Designing a minibinder against ribose 5-phosphate isomerase B

The target, bacterial ribose 5-phosphate isomerase B: MRVAIGADHAGFALKRELAAYVRSLNHEVLDLGTHTEDPVDYTDYAEAAGRAILEGRSERGLLICGSGVGACVAANKLPGIRAGLCHDPYSARQGVEHDDMNVLVLGARVIGPALAQELVRIYLQASFSREERHRRRLEKVKALEKRFSPSSTLLTVER

The starting binder: DEREDRIRWYRNALANARRGARQLDRELARARGEDKKEQEYLEYSRESVDQSIRYFERKLAEQ

Computed backbone of the complex, before any changes:
């Protein structure tokens, strides 16, 4: 599948390793950066990964930062993005299967590269279950998102 | 304005990617003949940066 990857400077080294790993699993990688160790703002990369998905350039995203908390918050501000901060196999799989998670967020200061590779593999292997109860709950999440958009009184462009 | 913000972002991202490419070329020169696994990772990274440069150039052209 097509995977957008982004990181701030804290996630730079792990991003480089994970990008190579994802390609070794026969996925296409769009590496949005950062591409140096220089300090950058994680919000820029969360936005860039989300835009790549919303524009149809990539199907899923991967974000790597220090803790990952801020990048996850920022990514979820984009309508149509469902980001999860997942440092265990259960969350990385269930987030996709039950919640149609389309961005995995990792903290380079929280986990090492071996666990990160395992989580990324699990995340990319999982598919949304499409069970009626999961679809219904997903539609409620989407409805919640619409109600609090700047255009809440008008129909928005579908995402 | 939103269009100006997008142009500024892609310009900065392109400059960042070009700096990253130069850094990877230096790292590859140091790794050549030393560590095969490291060389392979750096080659993957270098190729990824080229793809990113082409993507950012294309996005700027679309503005």

All structures and binding effects described here were predicted by computation, and none was measured.

Step 1. W9I+L24A+Y55W raised predicted affinity sharply, and this binder became the template for further changes. Trp55 covered the target's Leu30, Leu32 and Arg57 as tyrosine had, perhaps more fully with its larger ring. Ile9 kept the contact with target Asp44 but traded Ala48 for Glu47, while Ala24 gave up a marginal contact. The binder also gained polar links to target His35, Thr36 and Asp38 and lost one to Arg23. No single change could be credited.

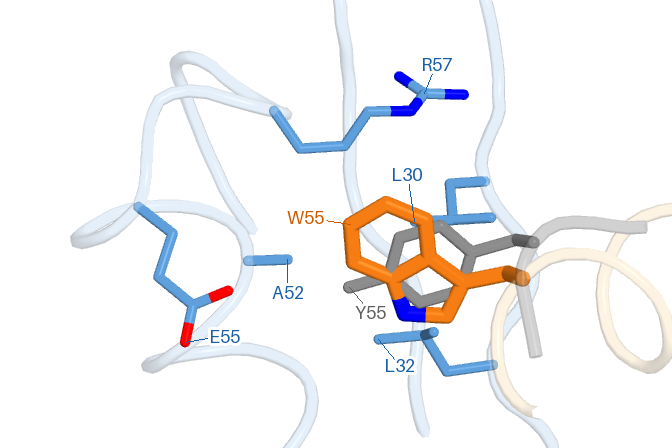
Y55W beside target Leu30, Leu32, Ala52, Glu55 and Arg57, with the old side chain in gray, the new one in orange and target residues in blue. These views use one predicted model apiece and draw its polar contacts as dashes; a bond that most other predictions lack is treated as absent in the text.

Step 2. With E2R+R6Q+R19K, predicted affinity held steady, and the template stayed. Arg2 forfeited a salt bridge to target Arg51, while Gln6 removed a positive charge near that same arginine, so the two effects may have cancelled. Lys19 preserved the salt bridge to target Asp38.

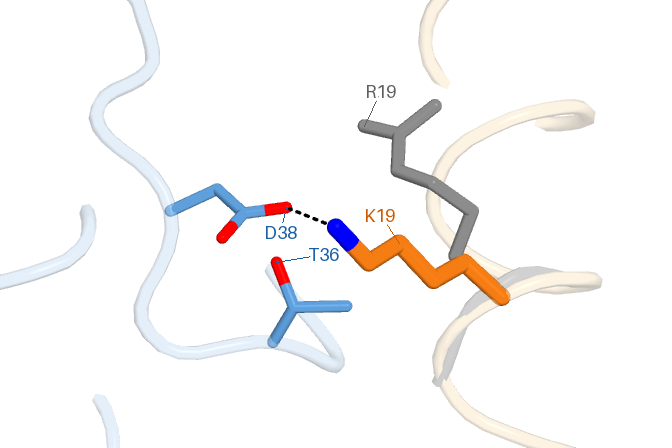
R19K with target Thr36 and Asp38.

Step 3. A17E+Q23M+V49R caused a steep fall in predicted affinity and was discarded. The binder could no longer be placed reliably on the target. Its Ala17 and Val49 had both rested against target His35, where long, charged replacements plausibly lacked room. Binder Gln23 had made only glancing contacts.

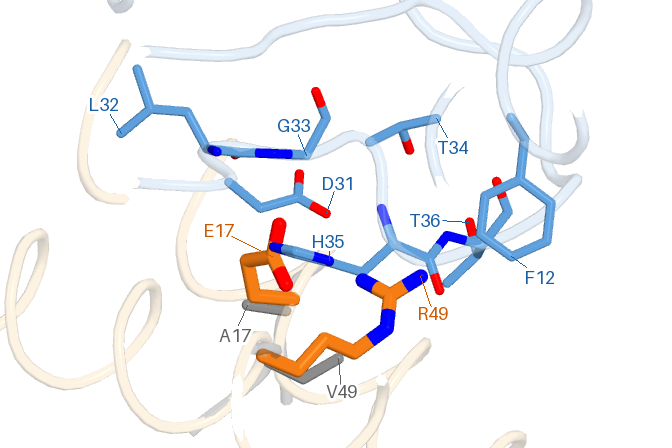
V49R and A17E overlaid on the earlier pose, near target Phe12 and Asp31 through Thr36.

Step 4. Predicted affinity rose with I9M+N12R, which became the template. Binder Asn12 had held no lasting contact, whereas the longer, positive arginine formed a salt bridge with target Asp44. Flexible Met9 lay against target Asp44 and Glu47, as isoleucine had, and also reached Ala48. Either could have helped.

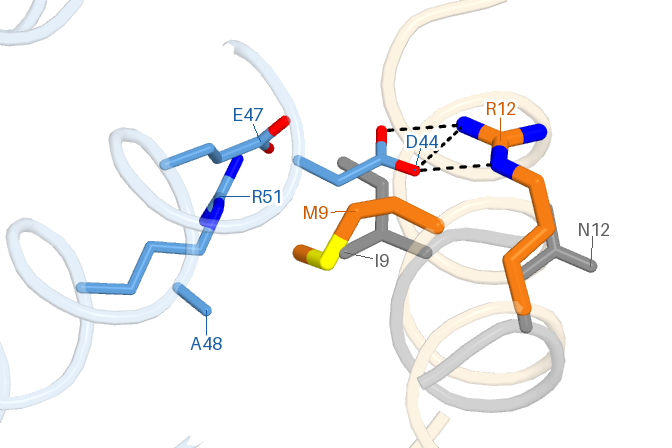
I9M and N12R with target Asp44, Glu47, Ala48 and Arg51.

Step 5. Y41F+K59L left predicted affinity about level and was not kept. Phe41, on the binder's second helix, added target Arg16 to tyrosine's contact with Ala20. Leu59 lost the salt bridge to target Glu55, but binder Glu62 formed one with target Arg57, possibly compensating.

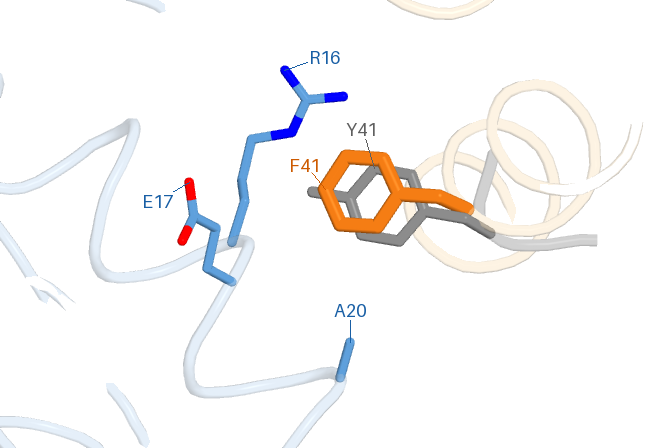
Y41F with target Arg16, Glu17 and Ala20.

Step 6. G20R+Q51F was rejected after predicted affinity fell heavily, leaving no trustworthy pose. Binder Gly20 had sat at the edge of target His35 and Thr36, and binder Gln51 against target Leu30. Both replacements added bulk, so crowding was a possible cause.

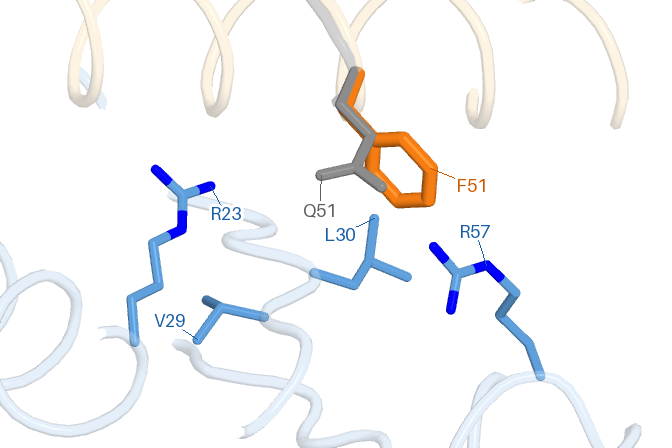
Q51F overlaid on the earlier pose, with target Arg23, Val29, Leu30 and Arg57.

Step 7. Predicted affinity plunged with Y10G+S48V, and the template stood. No dependable pose emerged, although the binder's Tyr10 and Ser48 had only grazed the target, so lost contacts explained little. Glycine may have loosened the first helix, or nonpolar valine may have been a poor neighbour for target Asp31.

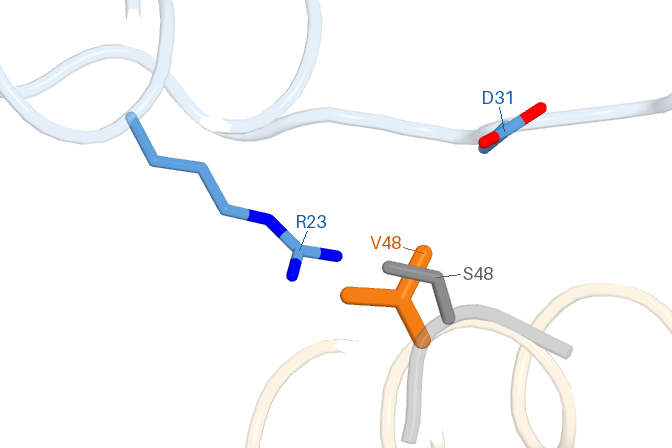
S48V overlaid on the earlier pose, with target Arg23 and Asp31.

Step 8. R12Q+E27S lowered predicted affinity and was dropped. Each change removed a salt bridge, from binder Arg12 to target Asp44 and from binder Glu27 to target Arg16, and neither neutral replacement made a firm contact. Binder Tyr41 also left target Ala20. At least one of the charge pairs probably mattered.

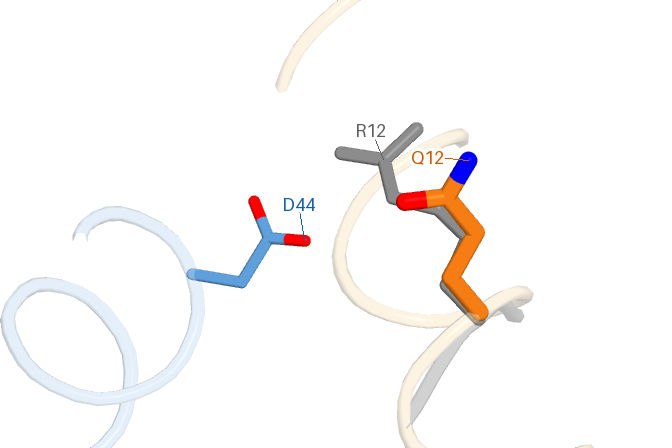
R12Q with target Asp44.

Step 9. R6F+E27Q brought a large fall in predicted affinity and was set aside, with no credible pose. Binder Arg6 had leaned on target Arg51 despite their like charges, and a rigid ring may have fitted badly there. Gln27 kept glutamate's shape but lacked the charge that had paired with target Arg16.

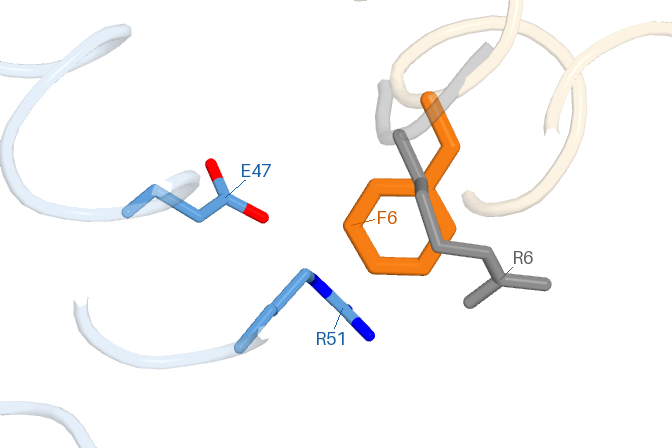
R6F with target Glu47 and Arg51.

Step 10. After E2H+N16Y, predicted affinity fell a long way, so the template remained. Binder Asn16 had hydrogen-bonded to target Thr34, Thr36 and the backbone of His35. The much larger tyrosine reached instead to the target's Pro39 backbone and Val40, abandoning that network. His2 lost the salt bridge to target Arg51, but that loss had been tolerated in step 2, making position 16 the likelier cause.

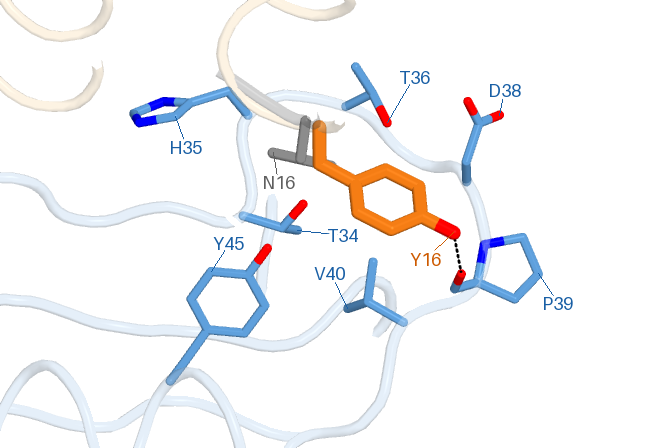
N16Y with target Thr34, His35, Thr36, Asp38, Pro39, Val40 and Tyr45.

Step 11. M9L+N16P cut predicted affinity severely and was not adopted. The binder's placement became uncertain. Proline could not supply asparagine's hydrogen bonds to the target loop, and it tends to break helices. Leucine for methionine, beside target Asp44, Glu47 and Ala48, seemed the milder change.

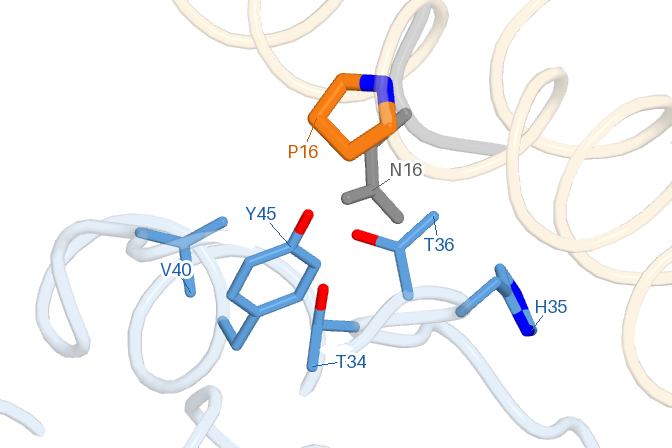
N16P overlaid on the earlier pose, with target Thr34, His35, Thr36, Val40 and Tyr45.

Step 12. Predicted affinity fell steeply with M9K+Y10W+K59H, which was discarded. Lys9 gained a salt bridge to target Glu47 but left Ala48, which Trp10 now touched. His59 replaced the salt bridge to target Glu55 with a hydrogen bond. Meanwhile, binder Arg6 and Gln51 stopped packing against target Arg51 and Leu30, respectively. With gains as well as losses, the contacts did not account for so large a fall.

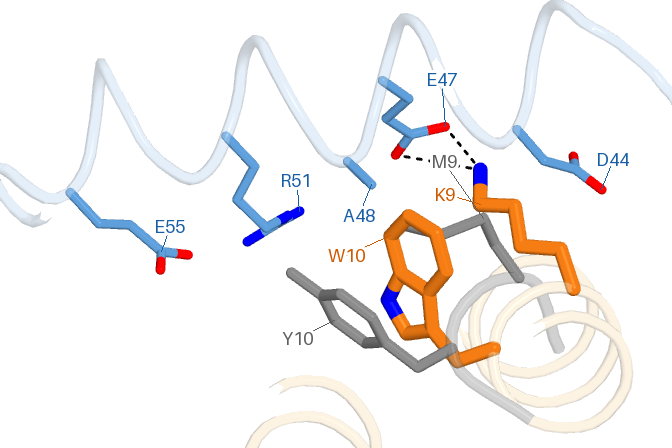
M9K and Y10W with target Asp44, Glu47, Ala48, Arg51 and Glu55.

Step 13. Y41I+W55F made no appreciable difference to predicted affinity, and the template was retained. Ile41 touched target Arg16 instead of Ala20. Phe55 lost tryptophan's reach to target Ala52 and Arg57 but still covered Leu30 and Leu32, suggesting that the two leucines were the ring's main partners.

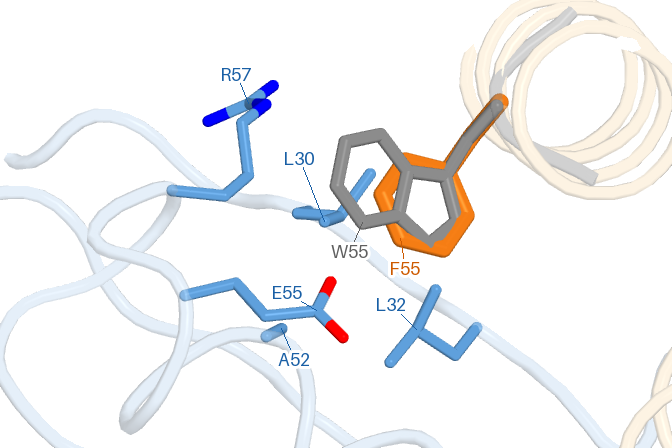
W55F with target Leu30, Leu32, Ala52, Glu55 and Arg57.

Step 14. R12N+N16T sent predicted affinity far down and was rejected. Neutral Asn12 lost the salt bridge to target Asp44. Thr16, though polar, only brushed the target loop from Thr34 to Thr36. Its shorter, branched side chain apparently could not reproduce the hydrogen bonds of asparagine's amide.

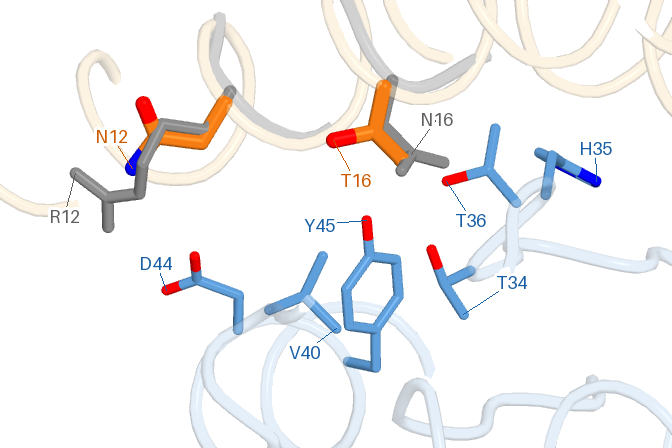
N16T and R12N with target Thr34, His35, Thr36, Val40, Asp44 and Tyr45.

Step 15. A large fall in predicted affinity followed M9K+R12N+Q51W, which gave no reliable pose and was dropped. The binder again gave up the arginine paired with target Asp44 and put a charge in place of Met9. As in step 6, an aromatic ring replaced the glutamine beside target Leu30. Any of these could have contributed.

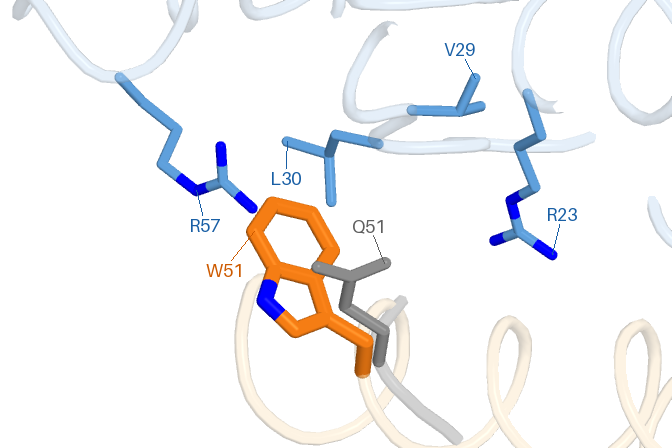
Q51W overlaid on the earlier pose, with target Arg23, Val29, Leu30 and Arg57.

Step 16. With G20S+W55R, predicted affinity collapsed, and the template stayed. No convincing placement was found. Arg55 would have replaced the ring covering the target's leucines with a positive charge next to target Arg57, a likely mismatch. Even serine might also have crowded the space near target His35 and Thr36.

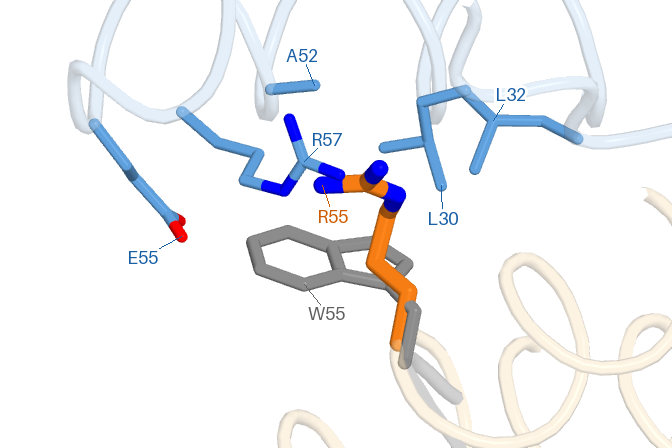
W55R overlaid on the earlier pose, with target Leu30, Leu32, Ala52, Glu55 and Arg57.

Step 17. A13L+Y41F+S48N raised predicted affinity and became the template. Leu13 packed against target Tyr45, which alanine had hardly reached, and Asn48 made fuller contact with target Asp31 than serine had. Phe41 touched target Arg16 and Ala20, as in step 5, where the variant had brought no gain. Binder Gln51 added a hydrogen bond to the target's Val29 backbone. The rise came despite lost links to target Asp38, Ala48 and the Asp31 backbone.

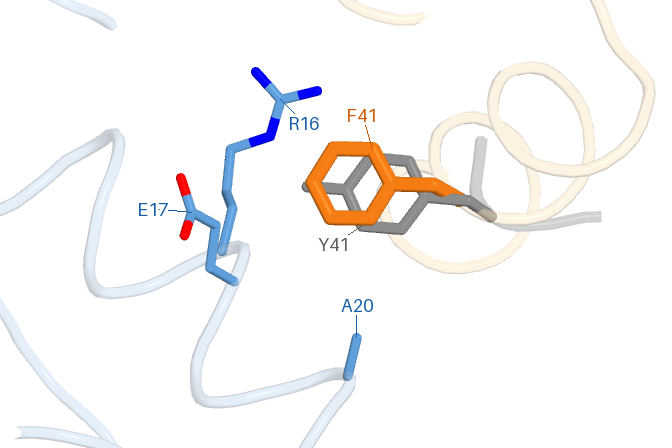
Y41F with target Arg16, Glu17 and Ala20.

Step 18. Predicted affinity was essentially unchanged by A29E+Y44E+W55Y, which was not carried forward. Binder Glu44 exchanged tyrosine's contacts with target Ala19 and Ala20 for a salt bridge to Arg23, perhaps an even trade. Tyr55 covered target Leu30, Leu32 and Arg57, while position 29 stayed off the interface.

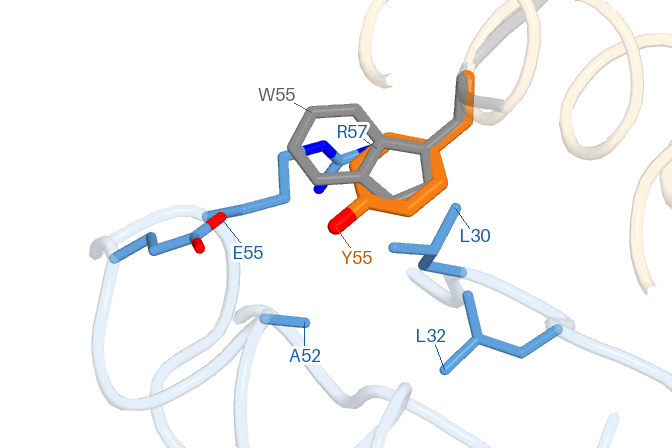
W55Y with target Leu30, Leu32, Ala52, Glu55 and Arg57.

The best design came from step 17. It carried W9M+N12R+A13L+L24A+Y41F+S48N+Y55W, with a confidently modelled interface and predicted affinity far above that of the start.

Its sequence: DEREDRIRMYRRLLANARRGARQADRELARARGEDKKEQEFLEYSRENVDQSIRWFERKLAEQ

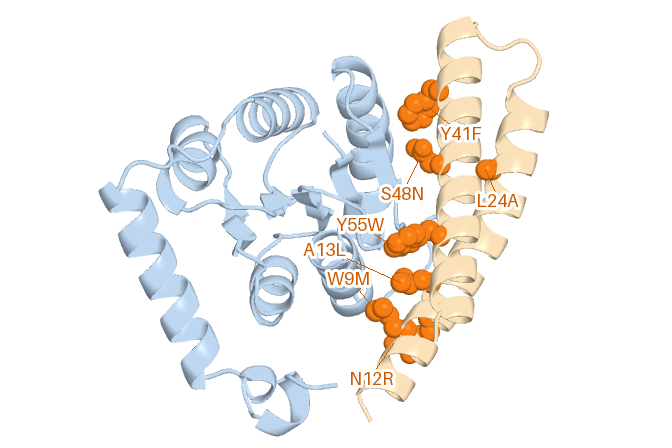
The final complex, with the target in pale blue, the binder in pale orange and side chains that differ from the start as orange spheres.

Because changes always came in groups, what this target wants has to be inferred. On the binder's first helix, the predictions favored Asn16 for hydrogen bonding to the target's Thr34 to Thr36 loop, Arg12 opposite target Asp44, and Glu27 opposite target Arg16. They also favored nonpolar Met9 against target Asp44 and Glu47, and Leu13 against target Tyr45.

On the second helix, they favored an aromatic ring at position 55 over the target's Leu30 and Leu32 patch, with tryptophan, phenylalanine and tyrosine all tolerated. Polar Asn48 beside target Asp31 and Gln51 beside target Val29 and Leu30 completed that region. Binder positions 2, 19, 41, 44 and 59 allowed some variation.

The predictions argued against replacing the binder's Asn16, neutralizing its Arg12 or Glu27, or enlarging its Ala17, Gly20 and Val49 near target His35. Designs with lysine at position 9, an aromatic ring at 51 or arginine at 55 also fared poorly, as did those that put glycine or proline into the first helix.